Interviewer: The target is a PTS EIIB type-3 domain-containing protein.

Target sequence: MKKIYLFCSAGMSTSMLAQEMQNVADAHGLPLEVKAYSHSKIGDIVEQLHPDCILLGPQVKYLYEETNRRFKETAPVAVIDASDYGMMNGEKVLKTAIKLIKSFKK

Starting binder: SSSSLVEDLNSPAVQRAMRPWIRIMLAIQREYPDATPEEIFEILDRRNAGIVADFLGEEGKRELIRRFREEAAREQ

Modelled complex:
Amino acid sequence: MKKIYLFCSAGMSTSMLAQEMQNVADAHGLPLEVKAYSHSKIGDIVEQLHPDCILLGPQVKYLYEETNRRFKETAPVAVIDASDYGMMNGEKVLKTAIKLIKSFKK
Amino acid sequence: SSSSLVEDLNSPAVQRAMRPWIRIMLAIQREYPDATPEEIFEILDRRNAGIVADFLGEEGKRELIRRFREEAAREQ
């Protein structure tokens, strides 16, 4: 079971995107868990739950450098594309996350 | 450009994308029952750092507000 966690400041919007991603994963039989959390909880959630991919909402893209610096040894960190976010394009965001997990090397 | 977004408003993908945004606007209306639809959109967009307005453009914003009004009326 791979964990793809989204972090943002717009909780309802990001939770809906995470659910769209989960629906796509379930429809394809992929063993993925997609969840959204507050950006204020990145450290606690990453250290406690060990996600395989860390996605930042575009509204908190300013957090990318620090988040990546802190966690790049354990998981890929990326900012969700603003167009995909606006479209609630769970399929494209999920495909991007899967690609990042597959290419991740220490 | 904004004109390319206008041409795509009838696409199934754009129409599907509006459903979750309308649902969020309905939730904002419950928080701020005296707010106009335009004010509710501004709250939504501010919470999203201007991304929703940038994505939709002016015609998309008008369409989202129009659909929100229809959904809000059905919820009465």

Every structure and outcome here is computed, and none is measured.

How does the candidate with A13N, P20M and N48M fare?

Designer: It scores below the starting design. Met48 trades a hydrogen bond to the target's Tyr85 for broader packing, while binder positions 13 and 20 keep their partners. The binder shifts, and its Trp21 gains target Met87 but loses Ser13, Tyr85 and Met88, which may outweigh the new contacts.

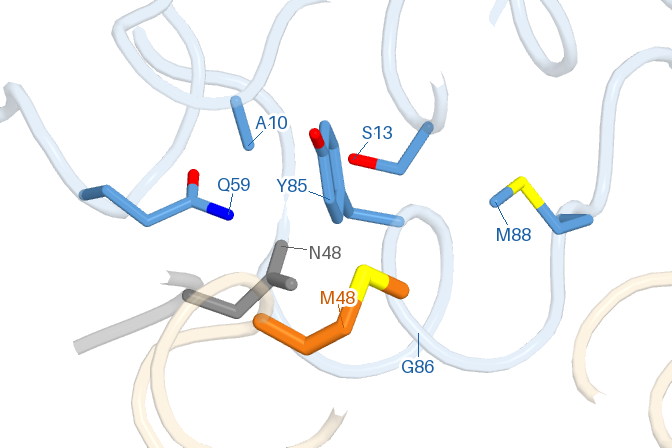
N48M, old side chain gray and new orange, with target residues including Ser13, Tyr85 and Gly86 in blue. The close-ups each come from a single predicted structure, whose polar contacts are dashed; the discussion ignores those that don't recur across predictions.

Interviewer: What about R23D, I24V and N48S?

Designer: A large predicted loss, with no reliable placement on the target. All three shorten side chains that reached it: Arg23 to target Met16, Ile24 to Met12, Ser13 and Met16, and Asn48 to Tyr85. Together they plausibly leave too little contact.

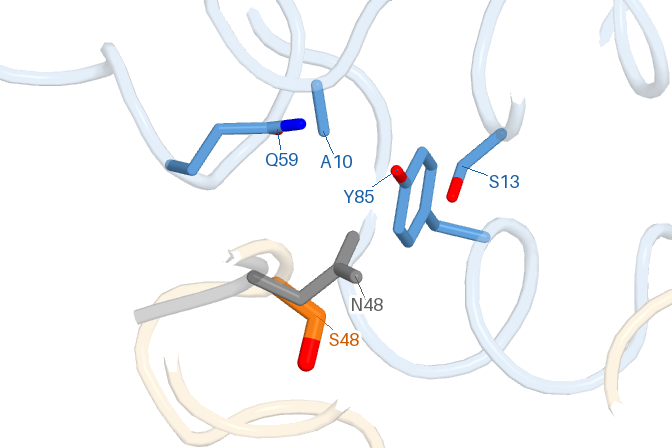
N48S, overlaid on the earlier pose, near target Ser13, Gln59 and Tyr85.

Interviewer: And I22V with F55L?

Designer: That scores above the start and becomes the working design. Leu55, in the third helix, covers target Gly86 and Met87 as phenylalanine did, while position 22 has no consistent target contact either way. Leucine may fit that patch more comfortably, but the contacts don't explain the gain, and the binder's Ile51 even loses target Gln59.

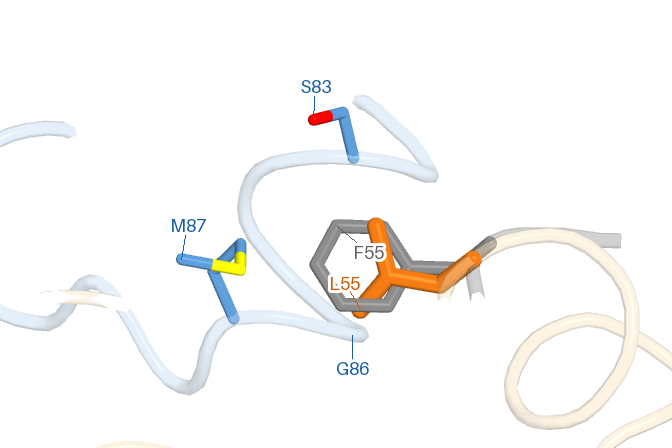
F55L beside target Ser83, Gly86 and Met87.

Interviewer: What comes of adding P20I, L64F and E75Q?

Designer: The score falls far below the working design's, and the binding mode becomes uncertain. Pro20, in the first helix, lay against target Met16 and Met88. The other two sit in the fourth helix without regular target contact, so an effect on the binder's own fold is also possible.

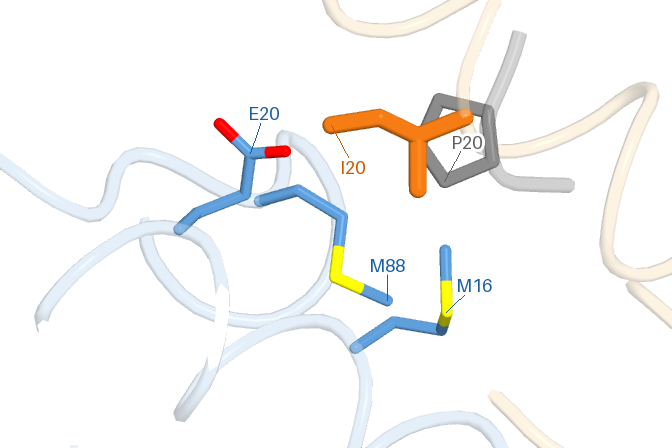
P20I with target Met16, Glu20 and Met88.

Interviewer: How do V14A and R23Q do?

Designer: They bring a predicted loss. Val14 rested against target Met87, and Arg23 against Met16; their shorter replacements only graze those residues. Methionine offers a flexible, greasy surface, so covering less of it probably costs something.

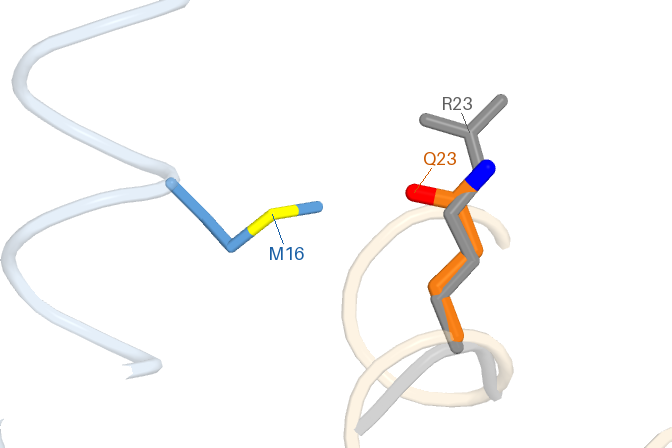
R23Q next to target Met16.

Interviewer: What happens with R23Y, N48H and I51S?

Designer: This candidate scores far below, with no trustworthy docking. In the working design, Asn48 in the second helix hydrogen-bonds to target Ser13, Gln59 and Tyr85, and Ile51 meets Pro58 and Tyr85. Histidine may not reproduce those bonds, and serine offers little nonpolar surface. Tyr23's effect beside target Met16 can't be separated out.

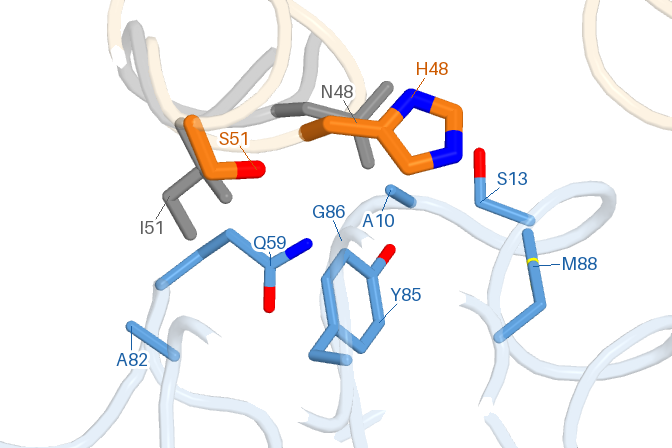
N48H and I51S, overlaid on the earlier pose, with target Ser13, Gln59 and Tyr85.

Interviewer: And P20F together with I51H?

Designer: The predicted loss is large, and the complex is unresolved. Phe20 replaces the proline by target Met16 and Met88, while His51 puts a polar ring where isoleucine met Pro58 and Tyr85. Losing that aliphatic contact could matter, though the pair doesn't isolate it.

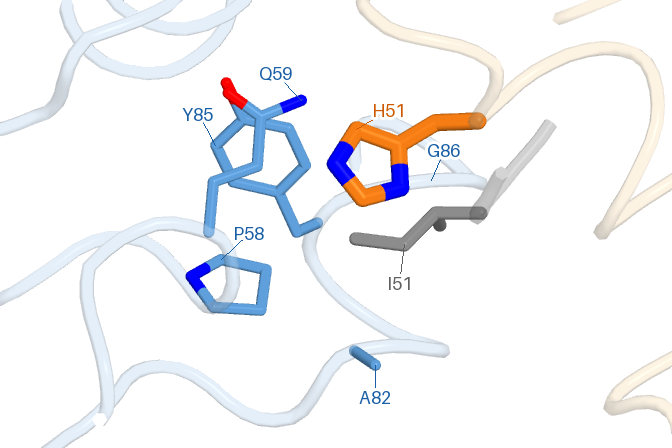
I51H near target Pro58, Gln59 and Tyr85.

Interviewer: What do V52P and L55F give?

Designer: A score far below the working design, and no dependable pose. Phe55 already sat against target Gly86 and Met87 in the starting design, so suspicion falls more on Pro52. That position had no lasting target contact, but proline could distort the helix carrying the binder's residues 51 and 55.

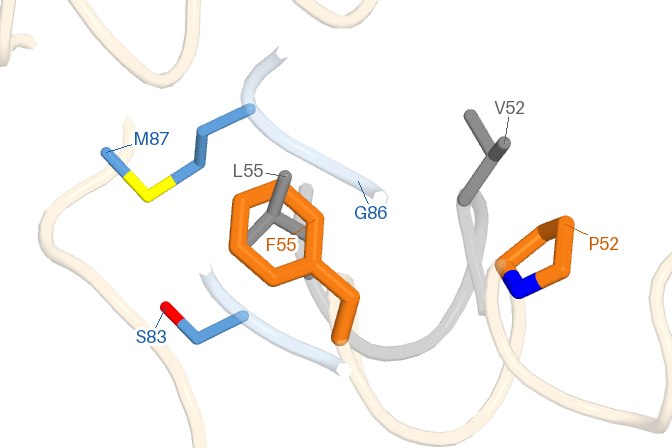
L55F and V52P with target Ser83, Gly86 and Met87.

Interviewer: How about V14E, N48Y and A49V?

Designer: They produce a large predicted loss, leaving the binder's position in doubt. Glu14 brings charge to a nonpolar contact with target Met87, Tyr48 replaces a compact hydrogen-bonding amide with a big ring, and Val49 adds bulk in the loop by target Gln59. Any could contribute.

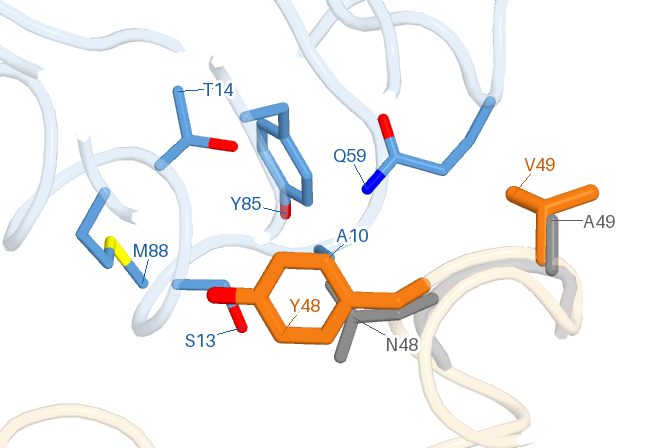
N48Y and A49V, overlaid on the earlier pose, near target Ser13, Gln59 and Tyr85.

Interviewer: Where do R23F and L55R land?

Designer: About level, so the working design stays. Phe23 keeps the contact with target Met16, and Arg55 still lies against Met87 while hydrogen-bonding to Ser83. The binder shifts: its Trp21 gains target Met87 but loses Ser13, Tyr85 and Gly86, and its Arg47 forms a backbone hydrogen bond with target Gln59. These exchanges may cancel.

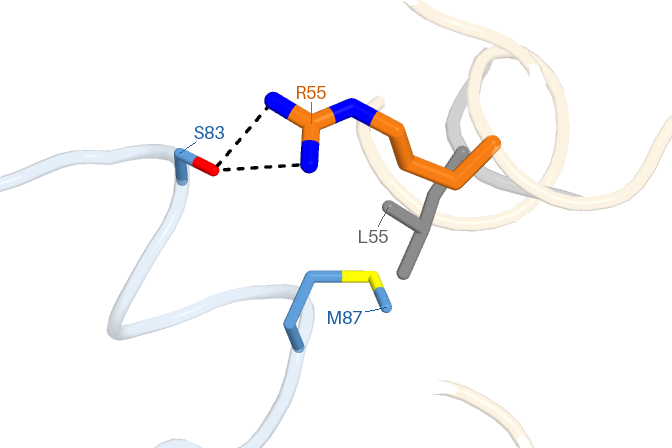
L55R with target Ser83 and Met87, the old binder overlaid on the new pose.

Interviewer: What of A13V and A27P?

Designer: The pair scores far below. Val13 loses alanine's faint touch on target Met87, and Pro27 still meets target Met12. Such small contact changes don't account for it, but proline lacks a backbone hydrogen-bond donor and may strain the first helix here.

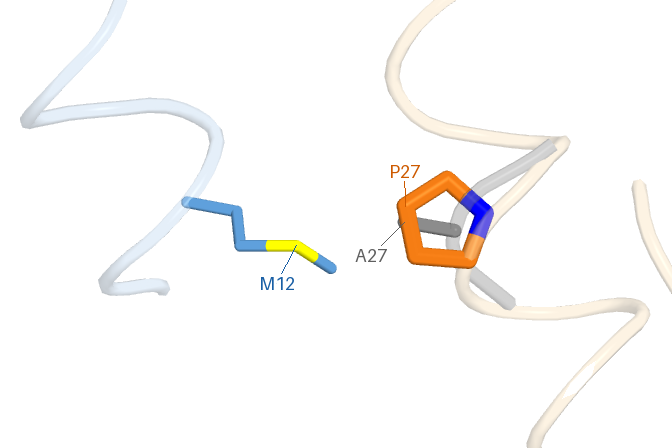
A27P beside target Met12.

Interviewer: And P20Y with I24R?

Designer: A large predicted loss, without a credible complex. Ile24 nestled among target Met12, Ser13 and Met16, where a long, charged arginine would plausibly be hard to bury. Whether Tyr20 suits the surface of target Met16 and Met88 remains open.

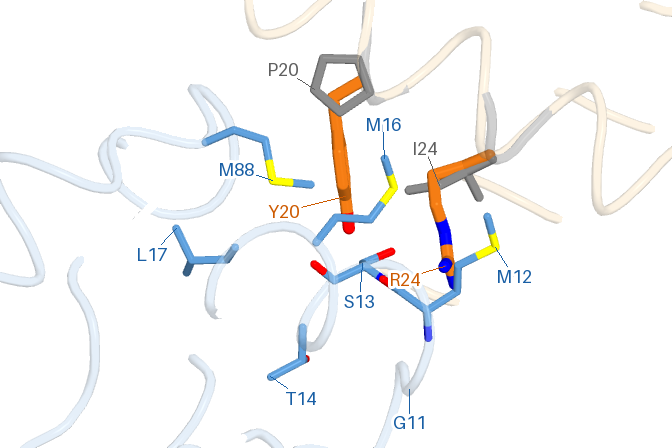
P20Y and I24R, overlaid on the earlier pose, with target Met12, Ser13, Met16 and Met88.

Interviewer: How does the candidate with A27K, R47N and N48I compare?

Designer: It scores far below, and its placement is uncertain. Isoleucine can't make Asn48's side-chain hydrogen bonds, and Lys27 puts length and charge where alanine met target Met12. Arg47 only brushed target Ala10 and Gln59, so it had less contact to lose.

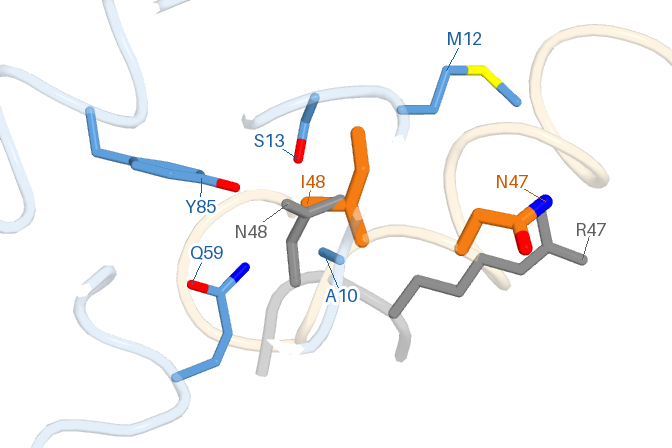
N48I and R47N near target Ala10, Ser13, Gln59 and Tyr85.

Interviewer: What about A13V with I51Y?

Designer: The prediction is a large loss with no settled pose. Ala13 hardly reached target Met87, whereas Ile51 sat against Pro58 and Tyr85, where tyrosine may be too big. Still, both candidates carrying Val13 fare badly, so it can't be cleared.

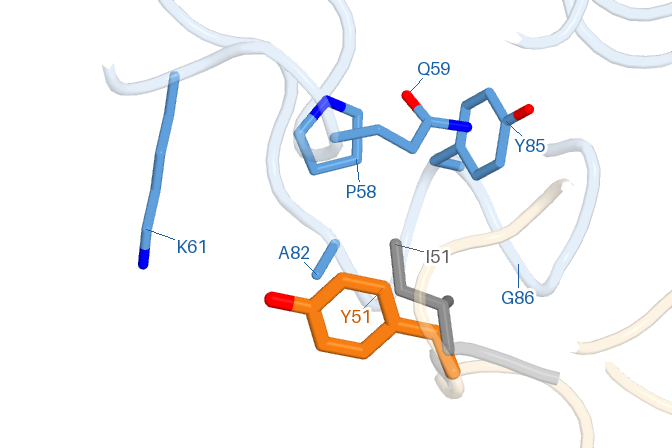
I51Y, overlaid on the earlier pose, with target Pro58, Gln59 and Tyr85.

Interviewer: And W21E plus I24E?

Designer: They score far below, and no convincing complex forms. Trp21 spanned target Ser13, Tyr85, Gly86 and Met88 and hydrogen-bonded to Gly86's backbone. Glutamate supplies neither that broad ring nor its donor, and Glu24 adds another charge beside target Met12 and Met16. The hydrophobic center is probably lost.

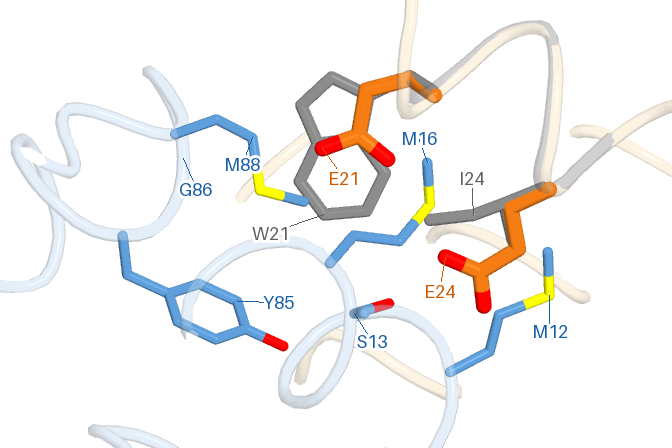
W21E and I24E, overlaid on the earlier pose, with target Met12, Met16, Tyr85, Gly86 and Met88.

Interviewer: What follows from I24L, A27R and R47K?

Designer: A large predicted loss, with the docking unclear. Leu24 stays hydrophobic but branches differently against target Met12 and Met16, and Arg27 may crowd Met12. Lys47 keeps the charge at a marginal contact. Even the conservative mutations can't be called harmless from this combination.

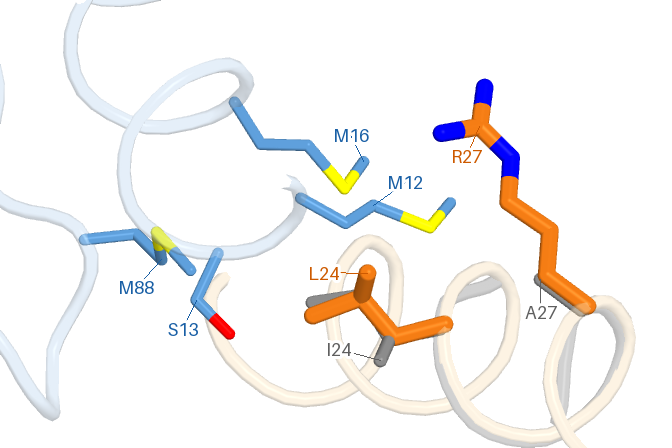
I24L and A27R, overlaid on the earlier pose, near target Met12, Ser13 and Met16.

Interviewer: How do V6L, V14S and R47E turn out?

Designer: Below the working design. Ser14 only skims target Met87, and Leu6 loses valine's light touch there. Glu47 gains packing with target Ala10, and the binder's Ile51 regains Gln59, but its Ala27 leaves Met12. As with Ala14, thinner coverage of methionines is a reasonable explanation.

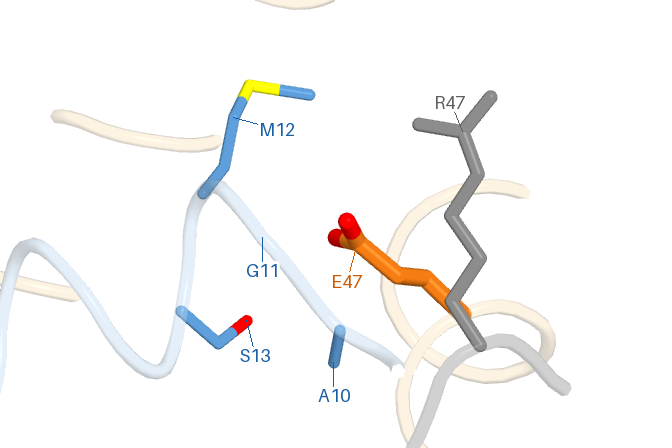
R47E with target Ala10, Gly11, Met12 and Ser13.

Interviewer: And P20F, A49G and E59A?

Designer: A predicted gain, and all three enter the working design. Phe20 keeps target Met16 and Met88 and also reaches Glu20. The binder's Arg16 now forms a salt bridge with that glutamate and a hydrogen bond to target Met88's backbone. Gly49 loosens contact with target Gln59, and Ala59 has no sustained target contact. An aromatic ring suits methionines, so Phe20 is a plausible contributor, though not isolated. Its earlier loss therefore points toward His51.

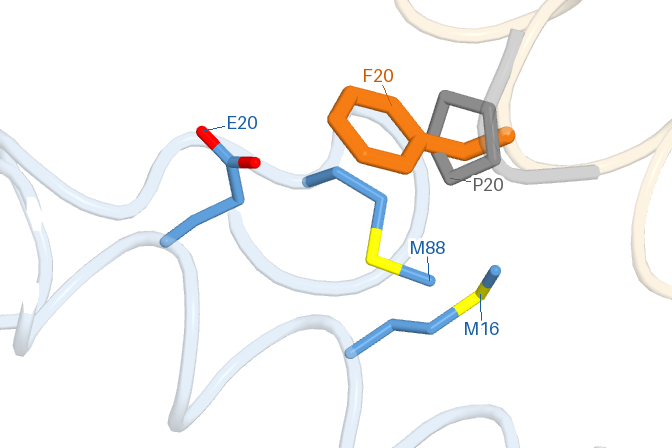
P20F with target Met16, Glu20 and Met88.

Interviewer: What do A17K and L55M do?

Designer: They score far below, with no reliable binding mode. Ala17 sat against target Met87, and Leu55 against Gly86 and Met87. Since position 55 has accommodated phenylalanine, leucine and arginine, the likelier problem is a long, charged lysine in alanine's place.

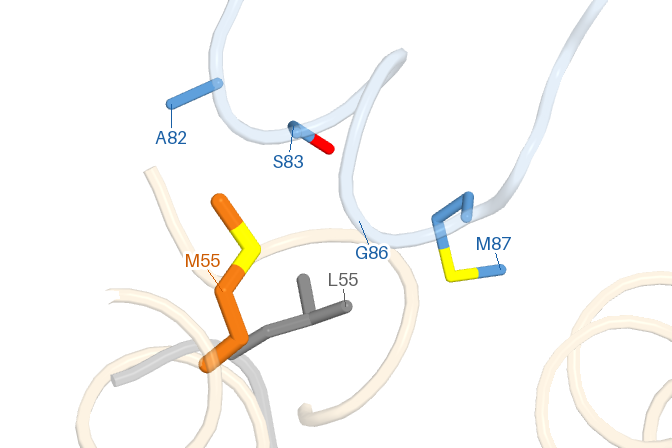
L55M, overlaid on the earlier pose, with target Ser83, Gly86 and Met87.

Interviewer: Which design is best overall?

Designer: The one carrying P20F, I22V, A49G, F55L and E59A. It scores far above the start, with a confidently predicted interface.

Its sequence is: SSSSLVEDLNSPAVQRAMRFWVRIMLAIQREYPDATPEEIFEILDRRNGGIVADLLGEAGKRELIRRFREEAAREQ

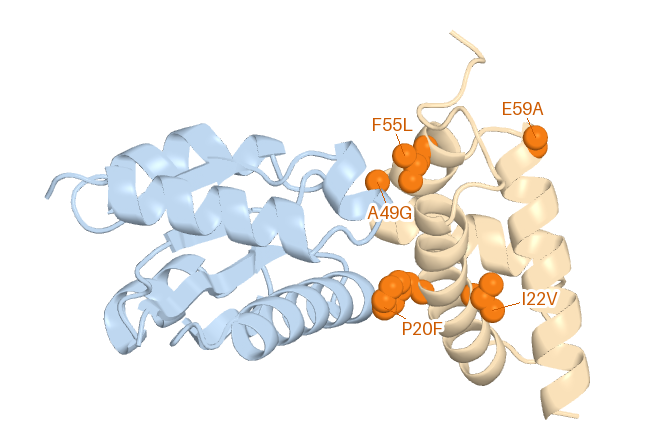
The final complex, target pale blue and binder pale orange, with side chains that differ from the start as orange spheres.

Interviewer: So what does this target want from a binder?

Designer: The predictions favor nonpolar cover for its methionines, mostly from the binder's first helix. Trp21 lies at the center, bonding to target Gly86's backbone. Phe20 covers target Met16 and Met88, Ile24 and a small Ala27 meet Met12, and a long or aromatic residue at binder position 23 reaches Met16. The binder's Val14, Ala17 and Leu55 surround target Met87, while Ile51 rests on Pro58 and Tyr85.

The favored polar contacts are the binder's Asn48 with target Ser13 and Tyr85, and its Arg16 with target Glu20 and the Met88 backbone.

Mutations always came in groups, so the cautions are inferences. The predictions argue against charge at binder positions 14, 17, 21, 24 and 27, shrinking Val14, replacing Asn48 or Ile51, and introducing proline at helical positions 27 or 52.